Mutations in a minibinder against a clostridial YdhG-like protein

The target was a YdhG-like domain-containing protein from Clostridia.

Target sequence: MGAASVPEYVASLNEEQQRHIRAFIGFMNTEFPQLTNKISFSMPMWLVGKKMNEGYVAISAAKNHFSIHFSDEAFLNGLAESLPACKKGKRCINIKYGDEKSLHVVEESISDFLKLYHS

Starting binder sequence: DPIQKVTLLYRARASLGDLVFVFRDANGLYVVVMQDKDGNQMLVDNEDEEDLDSLLKQMGIEEKDLVEVEQSFNVSIDDLFDVVRDLVKKYFN

Modelled complex:
């Protein structure tokens, strides 16, 4: 389903998905209010700059997990080494619903990710 | 990034207007490359997505909107960004 806004995207999810996605959105907006949050490619995305090629983080909900997408493959590969039980793609890492420990590790890494674009 | 046989299986226009191309890599995994109206692109692949329907739902694509294609390329996965720019010209211009 193609939601046009972040609140609409969240409303389209089941209760378990909503709880986890809201927690991540709340974390990002509280800790990084300077980032622009909008829907891009049918998912919530936080832009580091004005354009996607200036960096982004995104989240998408799947049936059995949610995916956190990073615009930097080398950063993701490093993060994945600390989360060997999580499946991944080339630029995303998958967190099973209810895996709060893995989610916390990813959340703690966000400030390091952002330093790639401010140093 | 190794050169491999990558097969375009489907193209679609997502409900929000993004142009979507679904590939299968040499290992049988799905790779989705999307392009928006401003020319931004995003590539999504991951180890968990064995079910095409689940992947399409994440991308806001309905099965009814898929157009079967079936064209093969010998490229790296990162080359697919440029392949998609050419495909957009072929199918949507």
């Amino acid at each position: 389903m193609g939601a046009a806004s972040v609140p609409e995207y969240v409303a389209s999810l089941n209760e378990e998905q909503q709880r986890h996605i809201r927690a991540f959105i709340g974390f990002m907006n509280t800790e990084f209010p300077q980032l622009t949050n909008k829907i891009s490619f049918s998912m919530p995305m936080w832009l580091v700059g004005k354009k996607m090629n200036e960096g982004y983080v995104a989240i998408s909900a799947a049936k059995n997990h949610f995916s956190i997408h990073f615009s930097d493959e080398a950063f993701l590969n490093g993060l994945a080494e600390s989360l060997p039980a999580c499946k991944k793609g080339k630029r995303c890492i998958n967190i099973k619903y209810g895996d709060e420990k893995s989610l916390h590790v990813v959340e703690e890494s966000i400030s390091d990710f952002l330093k790639l674009y401010h140093s | 990034d190794p050169i491999q046989k990558v097969t375009l299986l489907y193209r679609a226009r997502a409900s929000l207007g993004d142009l979507v191309f679904v590939f299968r890599d040499a290992n049988g995994l799905y790779v989705v490359v999307m392009q928006d109206k401003d020319g931004n692109q995003m590539l999504v692949d991951n180890e968990d997505e064995e079910d095409l329907d689940s992947l399409l739902k994440q991308m806001g694509i309905e099965e009814k909107d898929l157009v079967e294609v079936e064209q093969s390329f010998n490229v790296s996965i990162d080359d697919l960004f440029d392949v998609v720019r050419d495909l957009v010209k072929k199918y949507f211009n």

All structures and binding outcomes were computed predictions, with no experimental measurement behind them.

Design 1. Introducing D18→N + D48→V into the starting binder left its predicted affinity unchanged. On strand 2, N18 lay against target F41 as the aspartate had. Loop residue V48 kept contact with target K87 but lost target H65 and a hydrogen bond to target N94. The starting binder remained the parent, the best design so far.

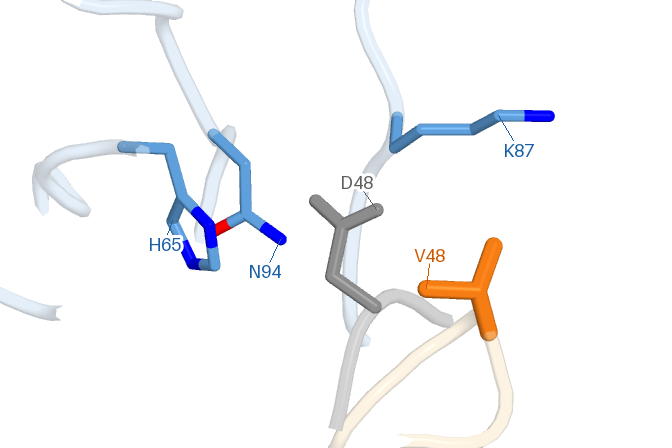
D48→V beside target H65, K87 and N94, with the old side chain gray, the new one orange and target residues blue. Here and below, any dashes link polar atoms that lie close in one sampled model; the text goes by what most predictions agree on, which may be fewer bonds.

Design 2. With L16→Q + Q58→N in place, predicted binding stayed level. Loop residue 16 traded packing against target G2 and A4 for a hydrogen bond to the G2 backbone. In helix 1, residue 58 similarly traded contact with target A62 for a bond to the target A61 backbone. Neither mutation was kept.

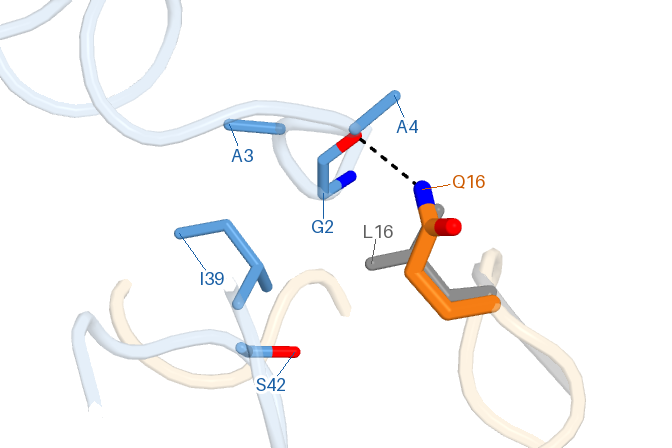
L16→Q beside target G2, A3 and A4.

Design 3. Under M42→F + M59→H, the modelled interaction was favoured, and this design became the parent. On strand 4, F42 met the same target residues as methionine (F41, M43, M45, Y56 and H69), a largely hydrophobic patch that may suit a ring. In helix 1, H59 hydrogen-bonded to the target F41 backbone, replacing a bond to target S42 and contact with target M43. Binder N46 gained hydrogen bonds to target K87 and K88. Neither mutation was tested alone.

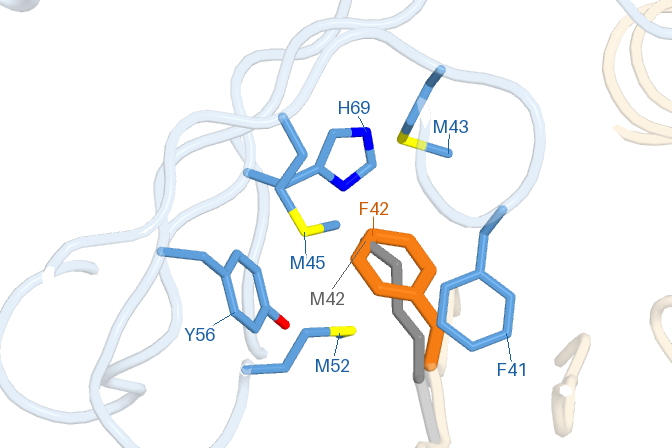
M42→F among target F41, M43, M45, Y56 and H69.

Design 4. In this model, N40→Y + D48→L appeared to leave the binder far worse at binding, with no reliable placement on the target. In the parent, N40 on strand 4 touched target F41 and M52, while D48 formed a salt bridge with target K87. Crowding by tyrosine or loss of that bridge could have contributed.

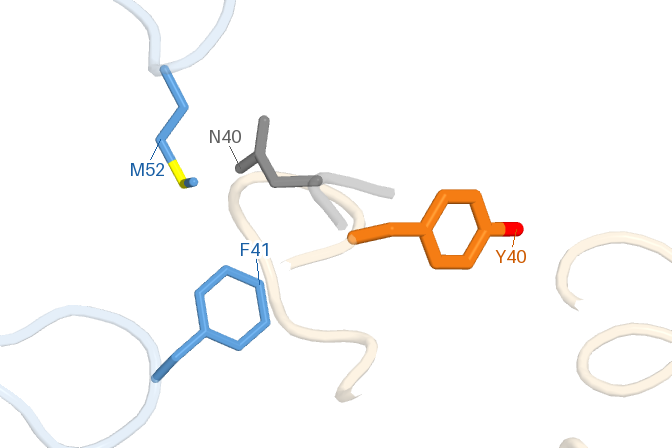
N40→Y overlaid on the parent's pose, near target F41 and M52.

Design 5. Carrying M34→K + E50→R, the binder had a far weaker predicted interaction than the parent, and its position was uncertain. M34 on strand 3 had rested against target F41, and E50 in helix 1 had paired with target K63. Placing positive charges beside a hydrophobic residue and a lysine was plausibly costly.

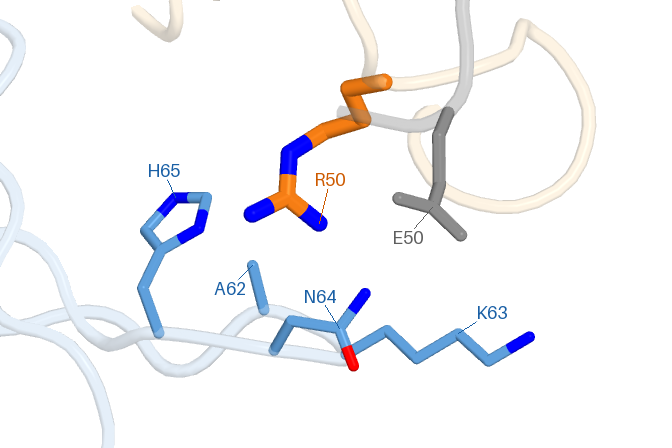
E50→R overlaid on the parent's pose, near target K63 and N64.

Design 6. Introducing L16→Q + Q58→N into the current parent decreased its predicted affinity. Q16 again bonded to the target G2 backbone. Here, however, binder Q58 already hydrogen-bonded to the target A61 backbone, and the shorter asparagine hardly reached it. Binder N46 also lost its hydrogen bonds. These losses may explain why a previously neutral pair now hurt.

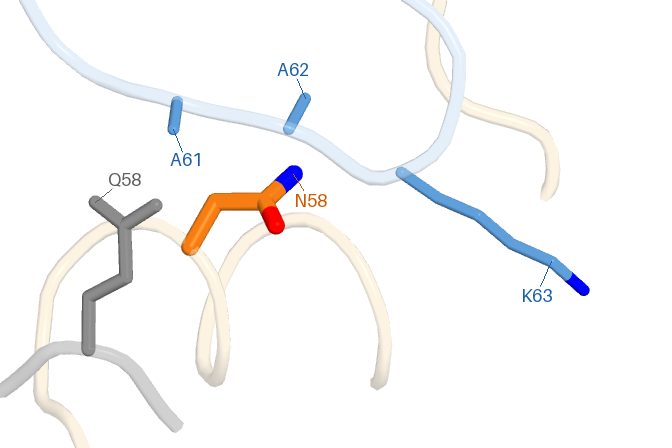
Q58→N near target A61, A62 and K63, with the parent overlaid on the new pose.

Design 7. With L16→P + N40→M in place, predicted binding fell sharply, and no dependable complex emerged. Proline may have distorted the loop that met target G2 and A4, or the longer methionine may have fitted poorly beside target F41 and M52.

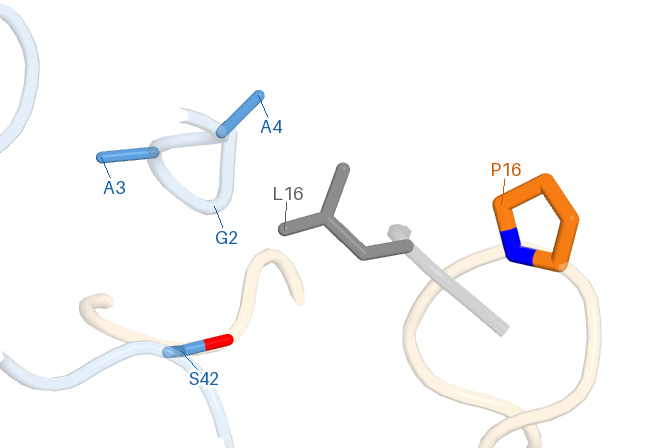
L16→P overlaid on the parent's pose, near target G2, A3 and A4.

Design 8. Under N40→W + I77→D, the modelled interaction was strongly disfavoured, and the binder could not be placed with confidence. Tryptophan added bulk where a small amide had met target F41 and M52. In helix 2, aspartate replaced an isoleucine that had leaned on target K90. Either change could have been responsible.

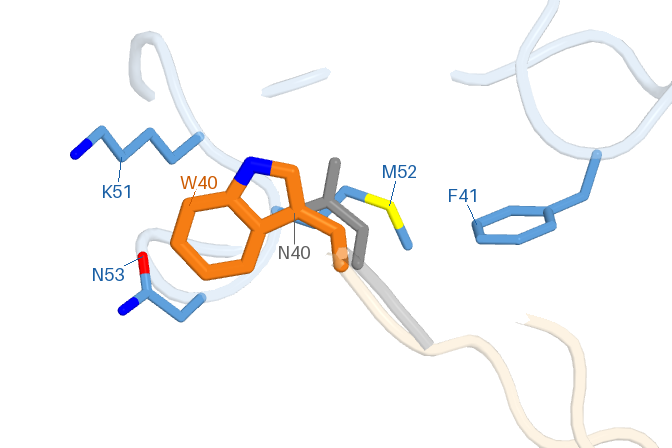
N40→W near target F41, K51, M52 and N53.

Design 9. In this model, L16→K + D45→E appeared to make binding far worse. K16 retained contact with target G2 and A4. Loop residue E45 still hydrogen-bonded to the target K90 backbone but no longer packed against that residue. Binder D48 and D51 both lost salt bridges to target K87, suggesting a wider disturbance along this basic loop.

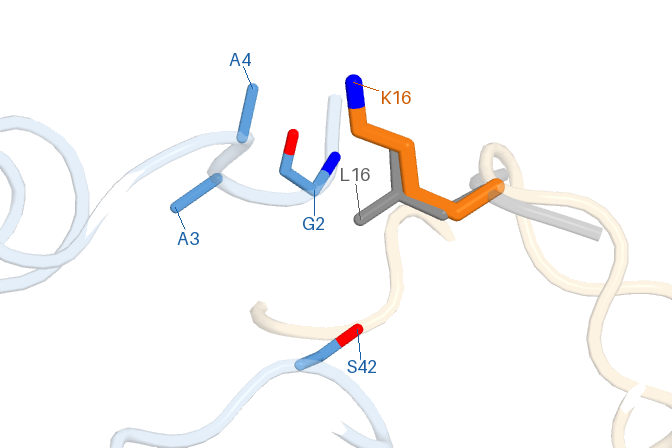
L16→K beside target G2, A4 and S42.

Design 10. Carrying D1→S + H59→M, the binder roughly matched the parent in predicted binding and did not replace it. The N-terminal serine gave up a salt bridge with target K90, while M59 recovered its original contacts with target S42 and M43. Renewed contacts from binder D48 to target H65 and N94 may have offset the losses.

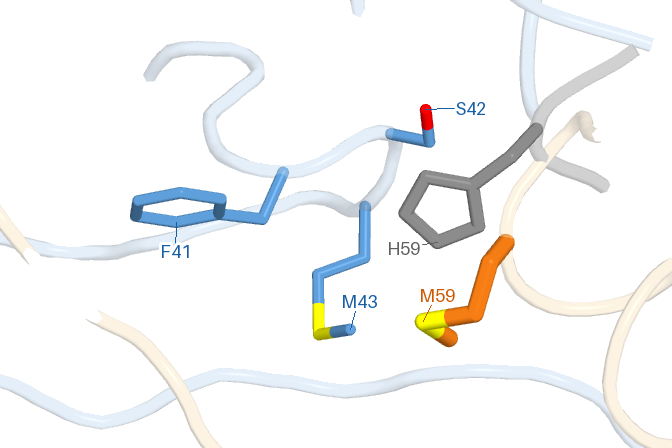
H59→M beside target F41, S42 and M43.

Design 11. Introducing F42→M + I77→E decreased predicted affinity. M42 kept target F41, M43 and H69 but lost M45 and Y56. E77 gained a salt bridge with target K90 while approaching the like charge of target E73. Thinner packing, repulsion or both may have outweighed the new bridge.

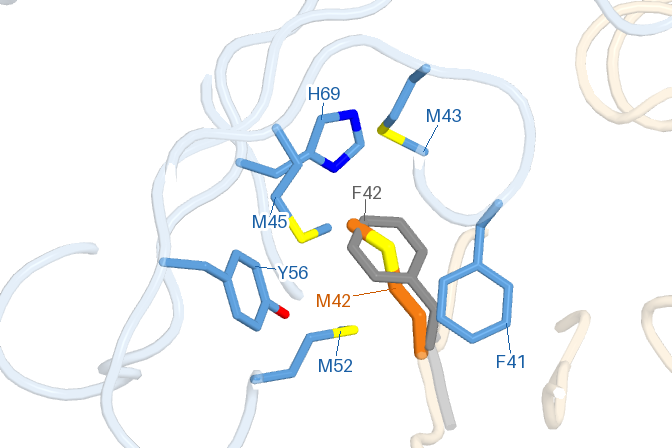
F42→M among target F41, M43, M45, Y56 and H69.

Design 12. With Q41→V + K57→Y in place, predicted binding fell steeply, leaving no trustworthy bound structure. Binder Q41 on strand 4 had only grazed target F41 and M52, and K57 in helix 1 had no consistent partner on the target. The contacts did not explain this result.

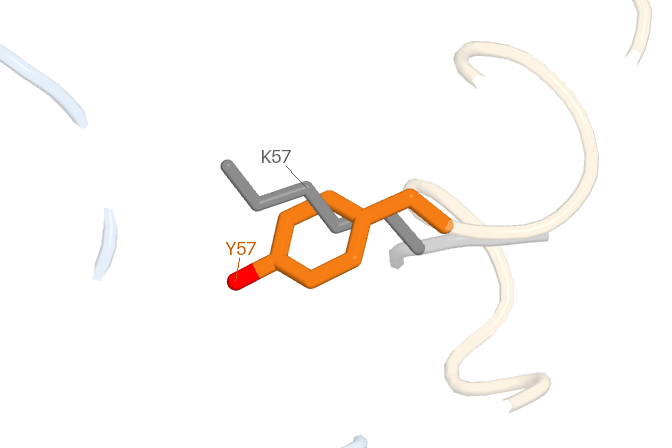
K57→Y overlaid on the parent's pose, with no target residue close enough to draw.

Design 13. Under E49→K + E50→D, the modelled interaction was favoured, and both helix 1 mutations passed into a new parent. Residue 49 had no stable target contact before or after, and the shorter D50 lost the salt bridge to target K63 and a hydrogen bond to target N64. Binder S54 gained a bond to the target K63 backbone, but salt bridges from binder D48 and D78 to target K87 and R91 disappeared. The contacts offered no clear reason for the gain.

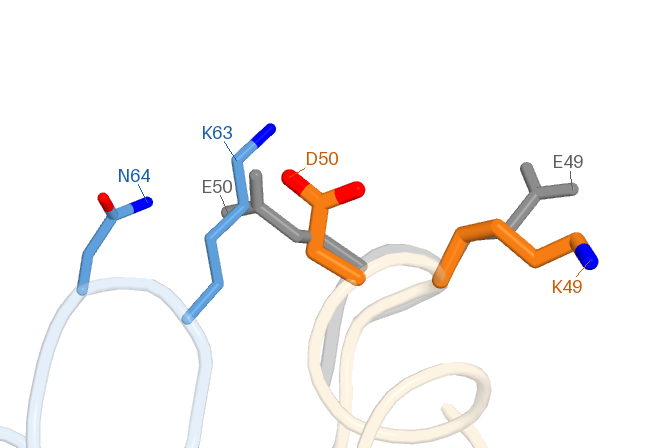
E49→K + E50→D with target K63 and N64.

Design 14. In this model, D36→N + D50→N appeared to leave the binder worse at binding. N36 on strand 3 still touched target F41, while N50 lost a marginal contact with target K63. Binder N46 lost its hydrogen bonds, and binder E47 replaced D51 as the partner of target K87. Removing negative charge near a lysine-rich surface may have contributed.

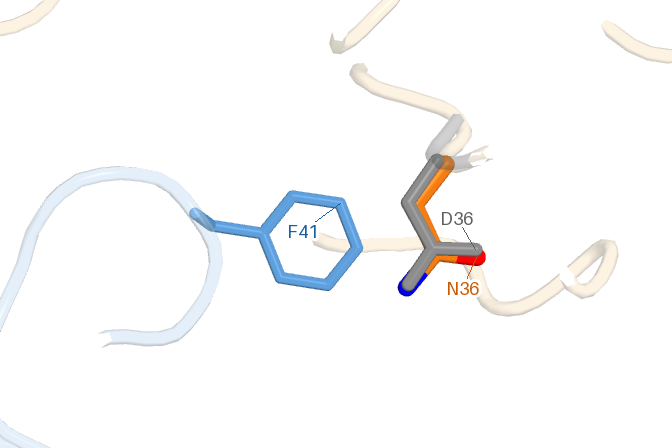
D36→N beside target F41.

Design 15. Carrying D50→E + G60→E, the binder formed a much weaker predicted interaction than the parent. E50 restored the salt bridge to target K63, and loop residue E60 hydrogen-bonded to the backbone of target M1 and G2. However, binder L16 lost target A4, and the N46 bonds disappeared. The loop may have needed glycine's flexibility, although the reversion at position 50 could also have mattered.

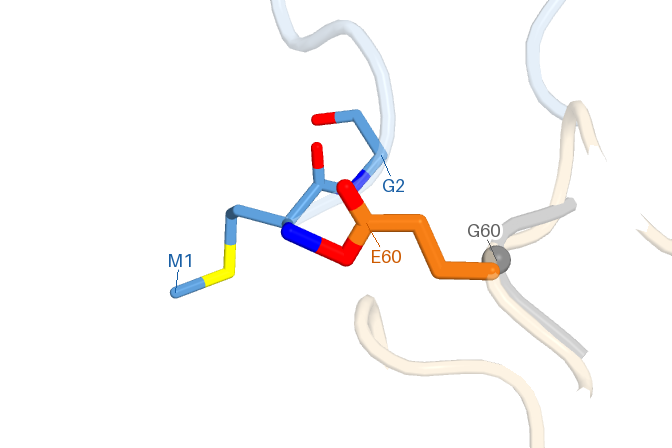
G60→E beside target M1 and G2.

Design 16. Introducing F42→M + H59→M left predicted affinity about the same, and the parent was retained. M42 lost target Y56, and M59 lost the bond to the target F41 backbone. New contacts from binder L43 and E47 to target K90 and K87 may have compensated. The advantage seen in design 3 therefore seemed to depend on the surrounding sequence.

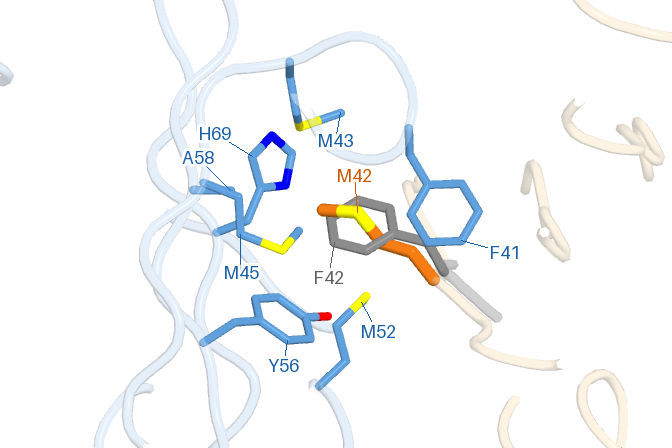
F42→M among target F41, M43, M45, Y56 and H69.

Design 17. With N46→S + K57→Y in place, predicted binding stayed level, and neither mutation was kept. Loop residue S46 lost the hydrogen bonds to target K87 and K88, while Y57 gained packing and a backbone hydrogen bond with target M1. Tyrosine was thus tolerated here, which tentatively implicated Q41→V in design 12.

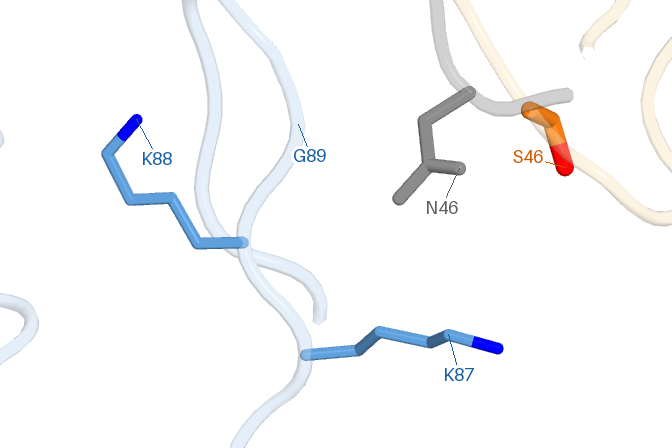
N46→S beside target K87, K88 and G89.

Design 18. Under L16→E + D18→N, the modelled interaction was strongly disfavoured. E16 left target G2 and A4 for a hydrogen bond to target S42, while N18 stayed against target F41. Because D18→N had been tolerated in design 1, the charge replacing leucine was the likelier cause.

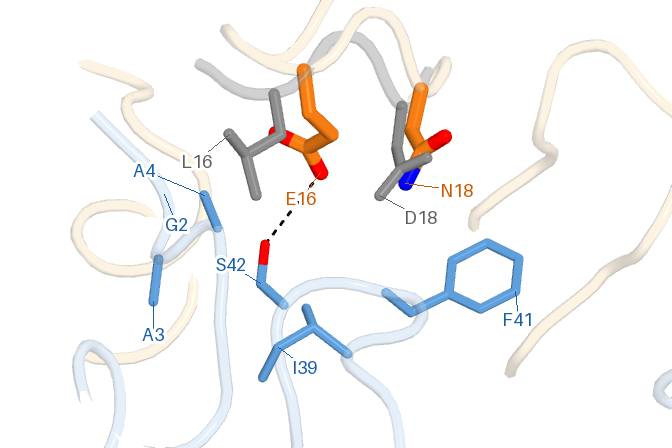
L16→E + D18→N near target G2, A4, F41 and S42.

Design 13 was the best overall. It carried M42→F + E49→K + E50→D + M59→H and was predicted to bind better than the starting binder, with a confidently modelled interface.

Final binder sequence: DPIQKVTLLYRARASLGDLVFVFRDANGLYVVVMQDKDGNQFLVDNEDKDDLDSLLKQHGIEEKDLVEVEQSFNVSIDDLFDVVRDLVKKYFN

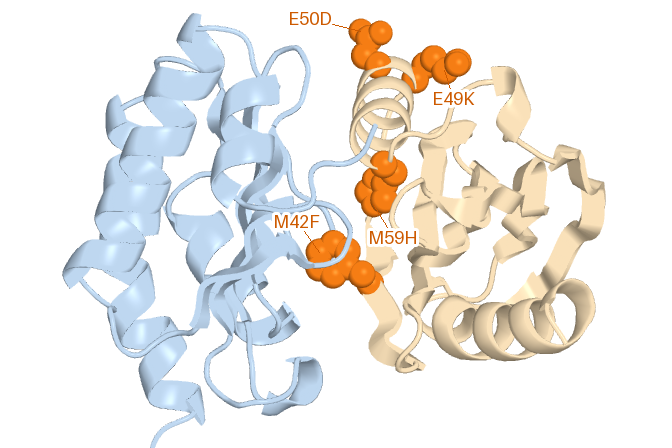
The final complex, with the target pale blue, the binder pale orange and side chains that differ from the start as orange spheres.

The predictions favoured a large hydrophobic side chain, phenylalanine or in some backgrounds methionine, at binder position 42 against target F41, M43, M45, Y56 and H69. Binder D18, M34, D36, N40 and H59 surrounded target F41, with methionine also tolerated at 59. Binder L16 covered the target's N-terminus, and polar S54 and Q58 bonded to the backbone of target K63 and A61. Acidic D1, D45, D51 and D78, together with N46 and nonpolar I77, engaged the target's K87–K90 loop. Binder K49 and D50 were favoured as a pair despite little direct contact.

The predictions argued against larger side chains at binder position 40, proline or a charge at 16, and an acid at 77, although each was tested only alongside another mutation. An added salt bridge or hydrogen bond was not a reliable sign of better predicted binding.